# Reshaping a nanobody interface on a DUF4325 domain

The surface this nanobody covers is mostly helix, bordered by a strand and a short loop, and it mixes hydrophobic side chains with lysines. It belongs to a DUF4325 domain-containing protein from Enterobacterales.

Target sequence: MSNVNIKLPRGDLASRRLAIPRRYQIEEAINGSNTVFLDLSEVESISESYADELFGVLTVKYGHEAVLQKVKISGAPKSVVKNIAIVIQRRKNEMLKKSVSVGSSFSYLATC

Starting nanobody: QVQLVESGGGSVQAGGSLRLSCAASGSISSLDLMAWFRQAPGKGREGVAVIDSDGNTWDAVKGRFTISQDNAKNTLYLQMNSLKPEDTAMYYCAAEGEDSPGGHFDLELLMDYWGQGTQVTVSS

This is the structural model for those sequences.
Amino acid sequence: MSNVNIKLPRGDLASRRLAIPRRYQIEEAINGSNTVFLDLSEVESISESYADELFGVLTVKYGHEAVLQKVKISGAPKSVVKNIAIVIQRRKNEMLKKSVSVGSSFSYLATC
Amino acid sequence: QVQLVESGGGSVQAGGSLRLSCAASGSISSLDLMAWFRQAPGKGREGVAVIDSDGNTWDAVKGRFTISQDNAKNTLYLQMNSLKPEDTAMYYCAAEGEDSPGGHFDLELLMDYWGQGTQVTVSS
């Protein structure tokens, strides 16, 4: 029902370690609210590792449809949007590949 | 406007190879990402391989599929090796133009232009 607004840090987002607390913040908002709006207007670039920790792990934990419905971004430069999209697609394909290779039984995907 | 036309699909036995081509025409100088997607019967469309304007590539099928593009960027290729029955699908060429809707970070939704698709069938 309510919107939660989170502003990402200014500049170049490169450290996977620094992405972890931001991901946790987004998860808490998803779990306790309806829609998370991420403001990337001050972000200049994002590394693959930061993007994977922040968005890739969310995709594995919640599924792509849920992330698309509950997380919205704004203000991001086109290059940042592309890097996020590529990382998410990689995780989607990894999840699909494991499902297909196990047949009707799921193997665990993000455990261990 | 951009038009994308796939070719090279067909039937092949498991373990075989196919090379898909995608001819791009129109205002192709404004394209950024180009990608191959596939859709198996009853499933959603999924990204298979992506190439950006700097030549960086990403693939979903480790070591088996290779995306490439000619120097004029008017032809996109997908080399598919060691094909398996699970690779059976309609394969689509797609391209991102200059218009990028805000709030979208789904690779499929970023693509402005789509081809009609070419069928790949892998029999055991």
């Amino acid at each position: 029902m309510s919107n939660v607004n989170i502003k990402l840090p200014r500049g170049d987002l490169a450290s996977r370690r620094l992405a972890i607390p931001r991901r946790y913040q987004i998860e808490e908002a998803i779990n306790g609210s309806n829609t998370v709006f991420l403001d990337l207007s001050e972000v200049e670039s994002i590394s693959e590792s930061y993007a994977d920790e922040l968005f890739g792990v969310l995709t594995v934990k919640y599924g792509h449809e849920a992330v698309l419905q509950k997380v919205k971004i704004s203000g991001a430069p086109k290059s940042v949007v592309k890097n996020i999209a590529i990382v998410i697609q990689r995780r989607k394909n990894e999840m699909l590949k494991k499902s297909v290779s196990v047949g009707s039984s799921f193997s665990y995907l993000a455990t261990c | 406007q951009v038009q994308l036309v796939e070719s090279g699909g067909g039937s092949v036995q498991a373990g075989g190879s196919l090379r898909l081509s995608c001819a791009a025409s129109g205002s192709i100088s404004s394209l950024d990402l180009m990608a191959w997607f596939r859709q198996a019967p009853g499933k959603g469309r999924e990204g298979v391989a992506v190439i950006d304007s700097d030549g960086n590539t990403w693939d979903a099928v480790k070591g088996r599929f290779t995306i490439s593009q000619d120097n004029a960027k008017n032809t996109l290729y997908l080399q598919m090796n060691s094909l398996k029955p699970e690779d059976t699908a309609m394969y689509y060429c797609a391209a991102e133009g200059e218009d990028s809707p805000g709030g979208h970070f789904d690779l499929e939704l970023l693509m402005d232009y789509w081809g009609q698709g070419t069928q790949v069938t892998v029999s055991s």

All structures and outcomes here are computed, so a prediction, not an assay, decides how each variant fares. Each variant is built on and compared with the parent sequence, meaning the best design so far. Numbering runs sequentially along each chain and follows no antibody scheme.

## 1. F105M

The binder's F105, in CDR3, sits against the target's V67, V71, I73, I84 and I88. The model says F105M leaves the interface intact, and the parent sequence stays.

Methionine gives up V67 but reaches F55 and L68. This hydrophobic pocket apparently accepts a flexible chain in place of a ring.

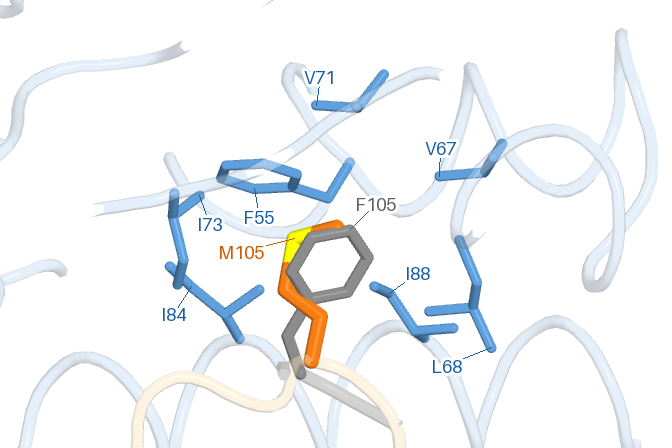
F105M beside the target's F55, I73 and I88, with the old side chain gray, the new one orange and target residues blue. These views use one predicted model apiece and draw its polar contacts as dashes; the text follows the consensus of the predictions, so the two can differ.

## 2. L110F

L110, also in CDR3, rests on the target's V81. The L110F variant shows poorer predicted binding and is dropped.

The phenylalanine cannot be placed reliably. Its rigid ring may be too bulky for the space leucine fills.

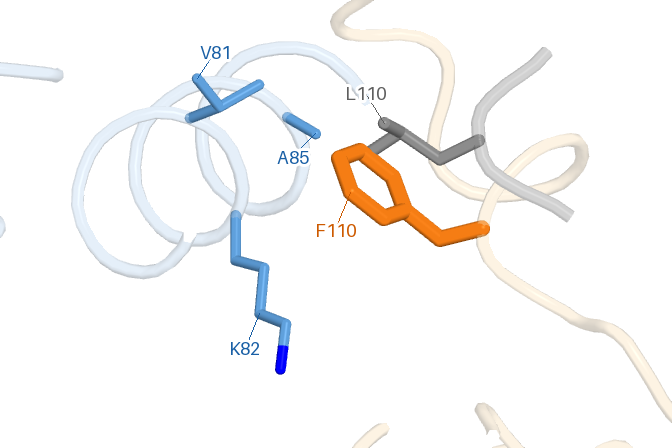
L110F with the target's V81, K82 and A85.

## 3. F105W

This mutation enlarges the binder's ring in the pocket lined by the target's V67, V71, I73, I84 and I88. Set against the parent sequence, F105W is indistinguishable in predicted binding and is not kept.

Tryptophan retains most of the packing, adds H64 and L68, and hydrogen bonds to the backbone of V71. Extra contacts evidently need not bring a gain.

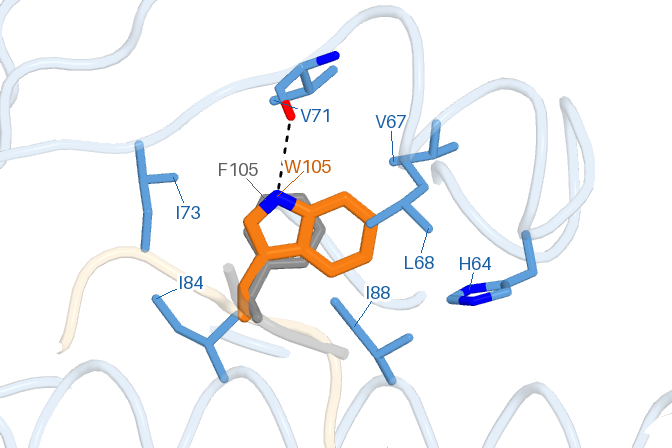
F105W among the target's H64, L68, V71 and I88.

## 4. F105L

Here leucine replaces the same binder ring, which spans the target pocket from V67 to I88. What F105L does to predicted binding is leave it as is, so phenylalanine stays.

Leucine touches F55, I73, I84 and I88. Hydrophobic character seems to matter more here than aromaticity.

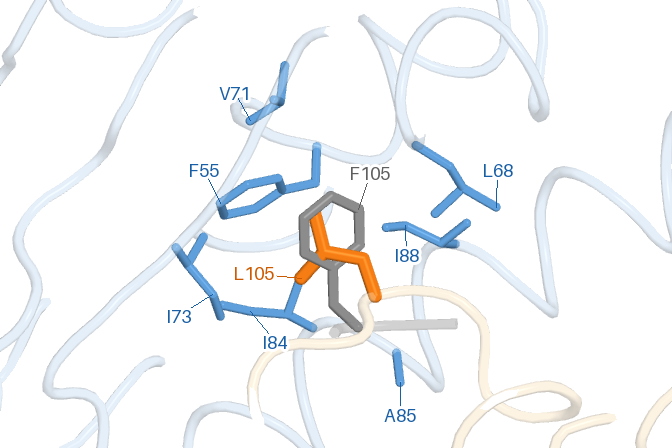
F105L with the target's F55, I73, I84 and I88.

## 5. S100W

S100 in CDR3 has no lasting contact with the target. After S100W, the binder is expected to hold on about as tightly as the parent sequence does, and serine remains.

Tryptophan lies against the target's V81, perhaps too superficially to help.

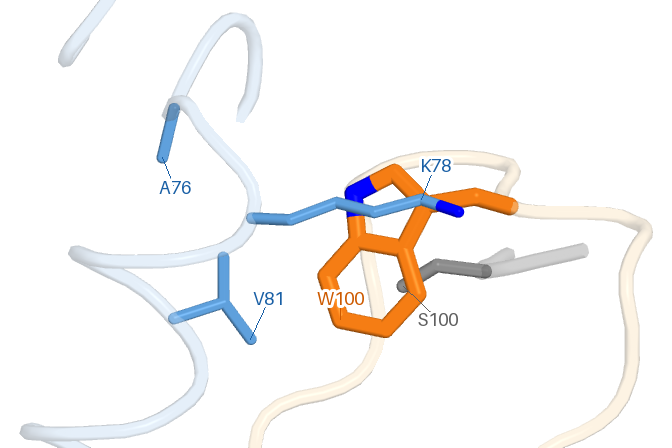
S100W near the target's A76, K78 and V81.

## 6. H104V

H104 in CDR3 only grazes the target's V81. As for H104V, the binder ends up binding about as well as before in the prediction, and the mutation is set aside.

Valine is just as distant, which suggests this side chain contributes little to the interface.

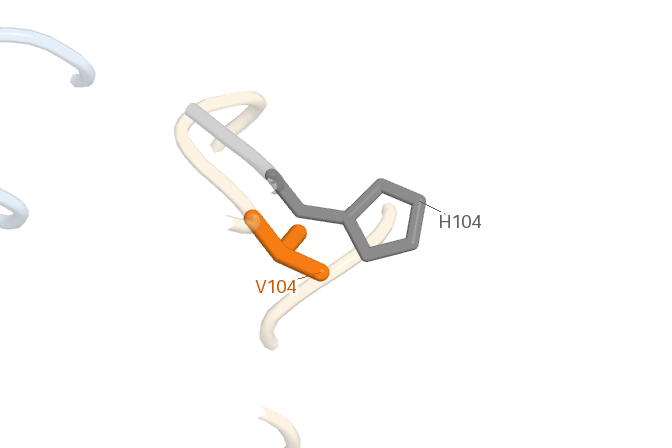
H104V, with no target residue close enough to draw.

## 7. L107T

L107 in CDR3 leans on the target's helical Q89. The model says L107T weakens the interface, so leucine stays.

The prediction settles on no clear position for threonine. Being shorter and more polar, it probably cannot cover the helix as leucine does.

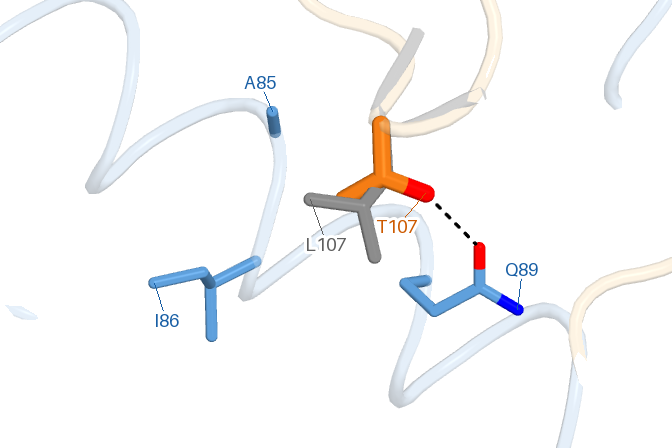
L107T facing the target's A85, I86 and Q89.

## 8. G103Q

G103 in CDR3 forms a main-chain hydrogen bond with the backbone of the target's I73. The G103Q variant shows better predicted binding and becomes the parent sequence.

Glutamine lies along the target's S74, G75 and A76 and hydrogen bonds to the backbone of G75 and A76. A long side chain ending in an amide likely suits this loop because it can reach exposed peptide groups.

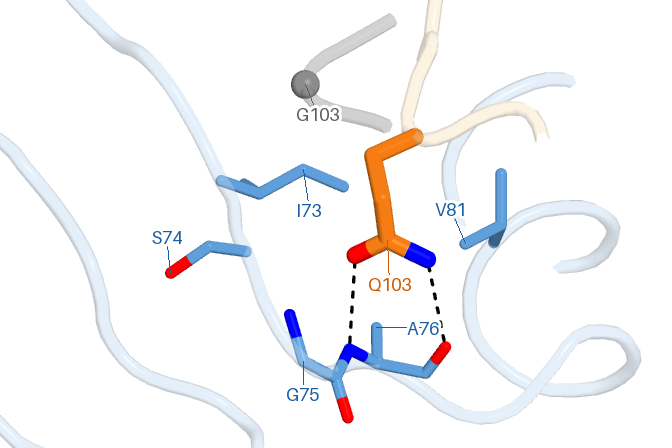
G103Q beside the target's I73, S74, G75 and A76.

## 9. L107P

Proline replaces the binder's leucine that contacts the target's Q89. Set against the parent sequence, L107P is far inferior in predicted binding and is discarded.

No dependable pose emerges. Proline lacks leucine's reach and restricts the backbone, so it may also distort CDR3.

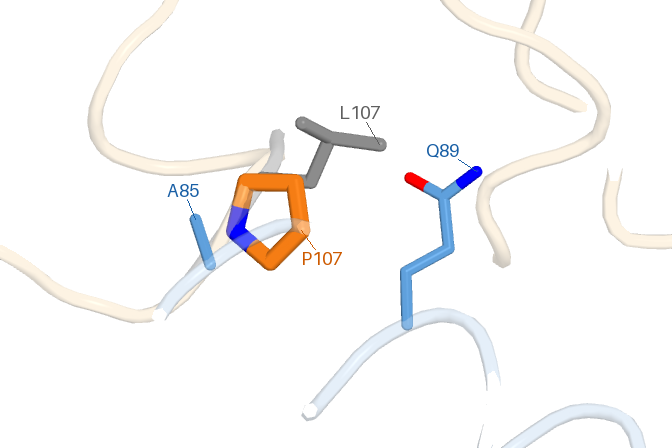
L107P with the target's A85 and Q89.

## 10. D106H

D106 in CDR3 touches the target's H64 and L68, hydrogen bonds to H64 and forms a salt bridge with K92. What D106H does to predicted binding is weaken it, so aspartate stays.

Histidine keeps the H64 and L68 interactions and adds V67 and I88, but loses the salt bridge. Nearby, the binder's F105 trades the target's L68 for K72, and its L109 picks up L68. The lost charge pair or this rearrangement could be the cost.

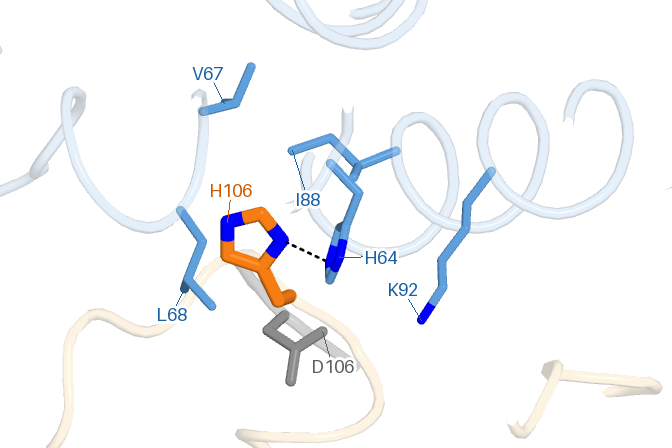
D106H with the target's H64, L68, I88 and K92.

## 11. D32H and D106Y

D32 in CDR1 forms a salt bridge with the target's K82, while D106 engages H64, L68 and K92. After D32H and D106Y, the binder is expected to hold on about as tightly as the parent sequence does. Neither is kept.

H32 rests against the target's K78. Y106 contacts H64, L68 and I88 and hydrogen bonds to the H64 backbone, while the binder's F105 loses L68. Both salt bridges are gone, so neither looks indispensable, although one mutation could be masking the other.

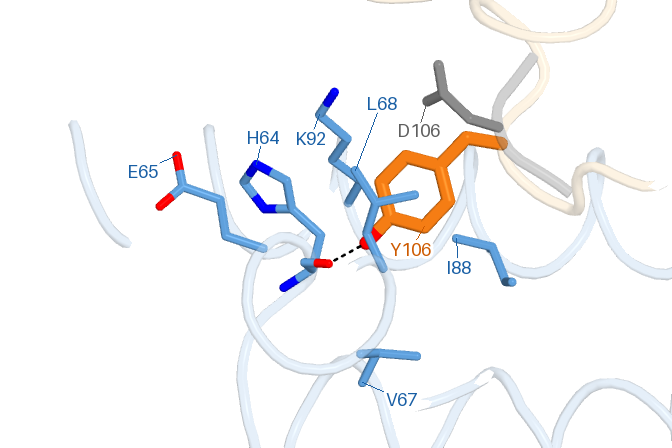
D106Y with the target's H64, L68, I88 and K92.

## 12. L33Q

L33 in CDR1 lies against the target's K82. As for L33Q, the binder ends up binding worse in the prediction, and leucine is retained.

Glutamine still touches K82, so the contacts do not explain the loss. Leucine may be a better partner for the hydrocarbon stem of lysine.

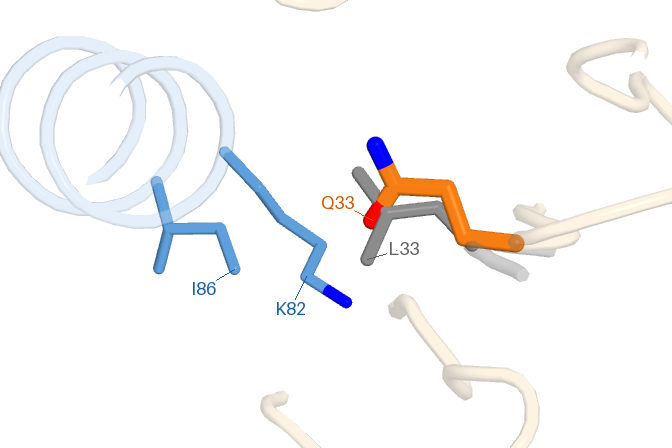
L33Q near the target's K82 and I86.

## 13. E98K and F105M

E98 in CDR3 makes a backbone hydrogen bond to the target's K78, and F105 fills the pocket of V67, L68, V71, I73, I84 and I88. The model says E98K with F105M strengthens the interface, and both enter the parent sequence.

K98 preserves the backbone bond. M105 exchanges V67 for F55, and the binder's D106 stops packing against H64. F105M alone was neutral, but on an earlier parent sequence, so the gain cannot be assigned to either mutation.

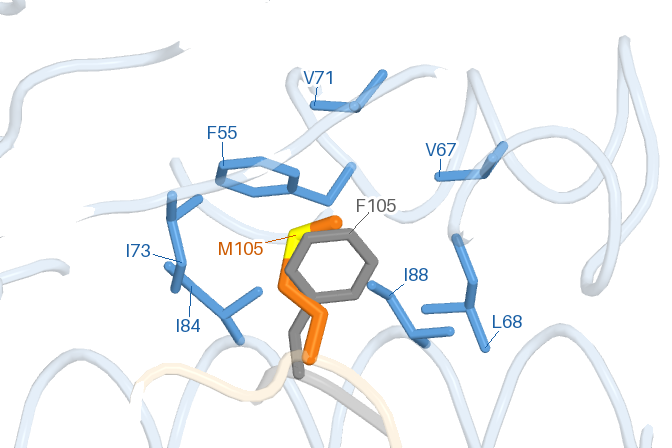
F105M with the target's F55, V67, L68 and I88.

## 14. S100E

The binder's S100 now just brushes the target's K78. The S100E variant shows poorer predicted binding and is dropped.

Glutamate finds no stable partner, despite the nearby lysine. The salt bridge to the target's K82 also shifts from the binder's D52 to D32, hinting that the added charge disturbs the surrounding arrangement.

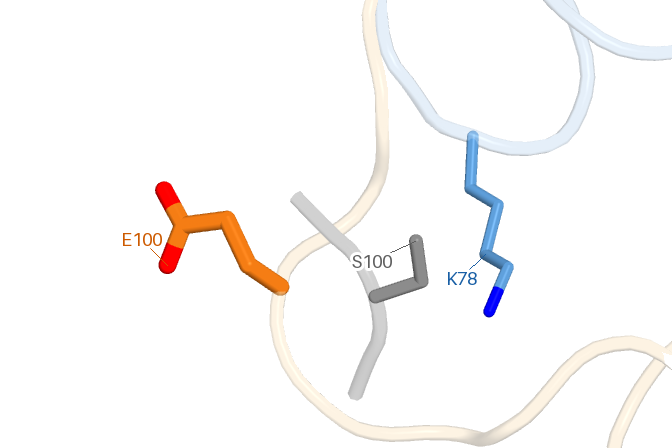
S100E near the target's K78.

## 15. Q103D

The binder's Q103 touches the target's S74 and hydrogen bonds to the backbone of G75 and A76. Set against the parent sequence, Q103D is far inferior in predicted binding, so glutamine stays.

Aspartate only skims I73 and V81, and the hydrogen bonds vanish. It is probably too short, and its charged tip cannot donate a hydrogen bond as an amide can.

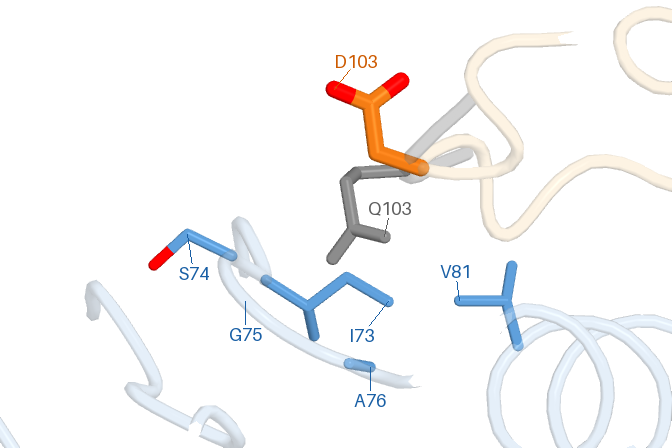
Q103D with the target's I73, G75, A76 and V81.

## 16. D52S and Q103L

D52 in CDR2 forms a salt bridge with the target's K82, and Q103 holds the S74 to A76 stretch. What D52S and Q103L together do to predicted binding is weaken it, and neither is carried forward.

S52 has no lasting contact, and L103 scarcely reaches V81. The binder's L110 loses V81, while its S100 gains a backbone hydrogen bond to K78. Both mutations remove polar interactions, and either could account for the decline.

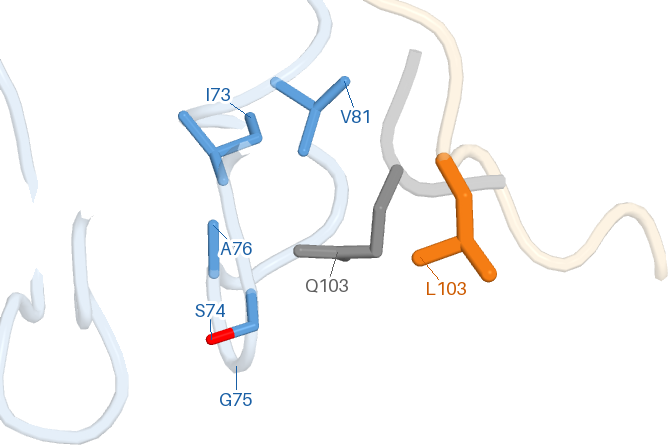
Q103L with the target's S74, G75, A76 and V81.

## 17. L107R

The binder's L107 now covers the target's A85 and Q89. After L107R, the binder is expected to hold on far more loosely than the parent sequence does, so leucine remains.

Arginine makes only glancing contact with K82, A85, I86 and Q89. Backbone hydrogen bonds from the binder's G47 to N93 and from its K98 to K78 disappear, and D32 replaces D52 as the partner of K82. As with threonine and proline, losing leucine's snug hydrophobic fit is a plausible cause.

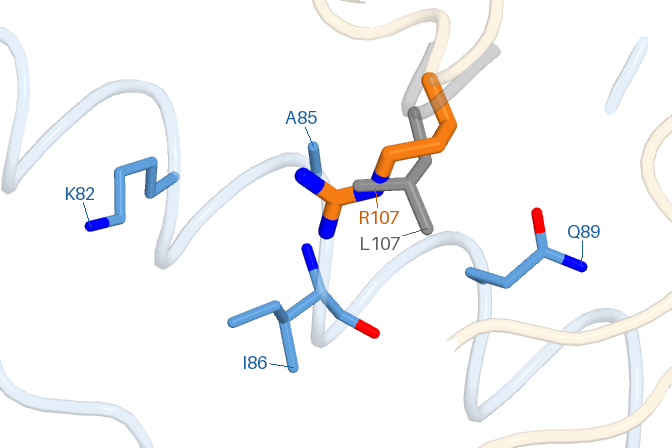
L107R facing the target's K82, A85, I86 and Q89.

## 18. M105L

The binder's M105 contacts the target's F55, L68, V71, I73, I84 and I88. As for M105L, the binder ends up binding better in the prediction, and this becomes the parent sequence.

Leucine keeps F55, V71, I73 and I88, and the binder's S100 gains a backbone hydrogen bond to K78. Leucine and methionine both matched phenylalanine earlier, so this advantage may depend on the rest of CDR3, which now carries K98 and Q103.

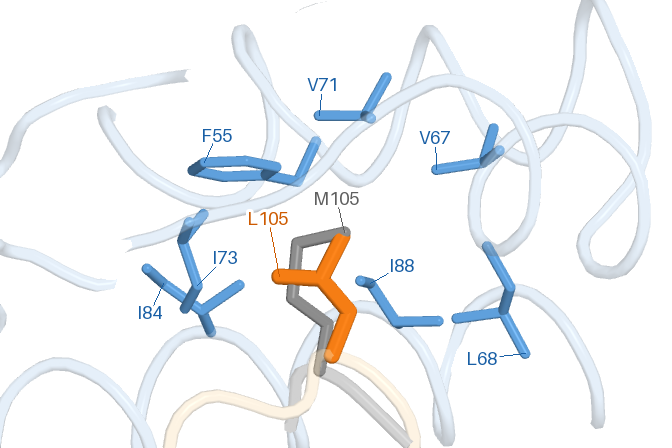
M105L with the target's F55, V71, I73 and I88.

## What the target wants from a binder

The best design carries E98K, G103Q and F105L. Its predicted binding is far better than that of the starting nanobody, and its interface is modelled with confidence.

Final nanobody: QVQLVESGGGSVQAGGSLRLSCAASGSISSLDLMAWFRQAPGKGREGVAVIDSDGNTWDAVKGRFTISQDNAKNTLYLQMNSLKPEDTAMYYCAAEGKDSPGQHLDLELLMDYWGQGTQVTVSS

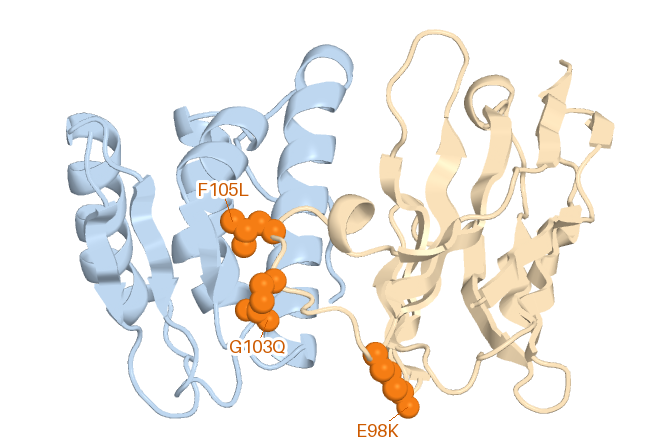
The final complex, with the target pale blue, the binder pale orange and side chains that differ from the start as orange spheres.

The predictions favor an interface carried mainly by CDR3. Binder position 105 needs a hydrophobic side chain for the target's F55, V71, I73 and I88 pocket, with leucine preferred in the final setting. Position 103 favors glutamine, whose amide can reach the backbone of the target's G75 and A76. Leucine is also favored at 107 against A85 and Q89, at 110 against V81, and at 33 against K82.

The target's lysines supply polar anchors. In the final model, K78 forms salt bridges with the binder's D32 and E96 and hydrogen bonds with the backbone of G97, K98 and S100, while K82 pairs with D52.

The predictions argue against acidic residues at binder positions 100 and 103, glutamine at 33, histidine at 106 and phenylalanine at 110. They also disfavor every replacement tried for L107, above all proline and arginine.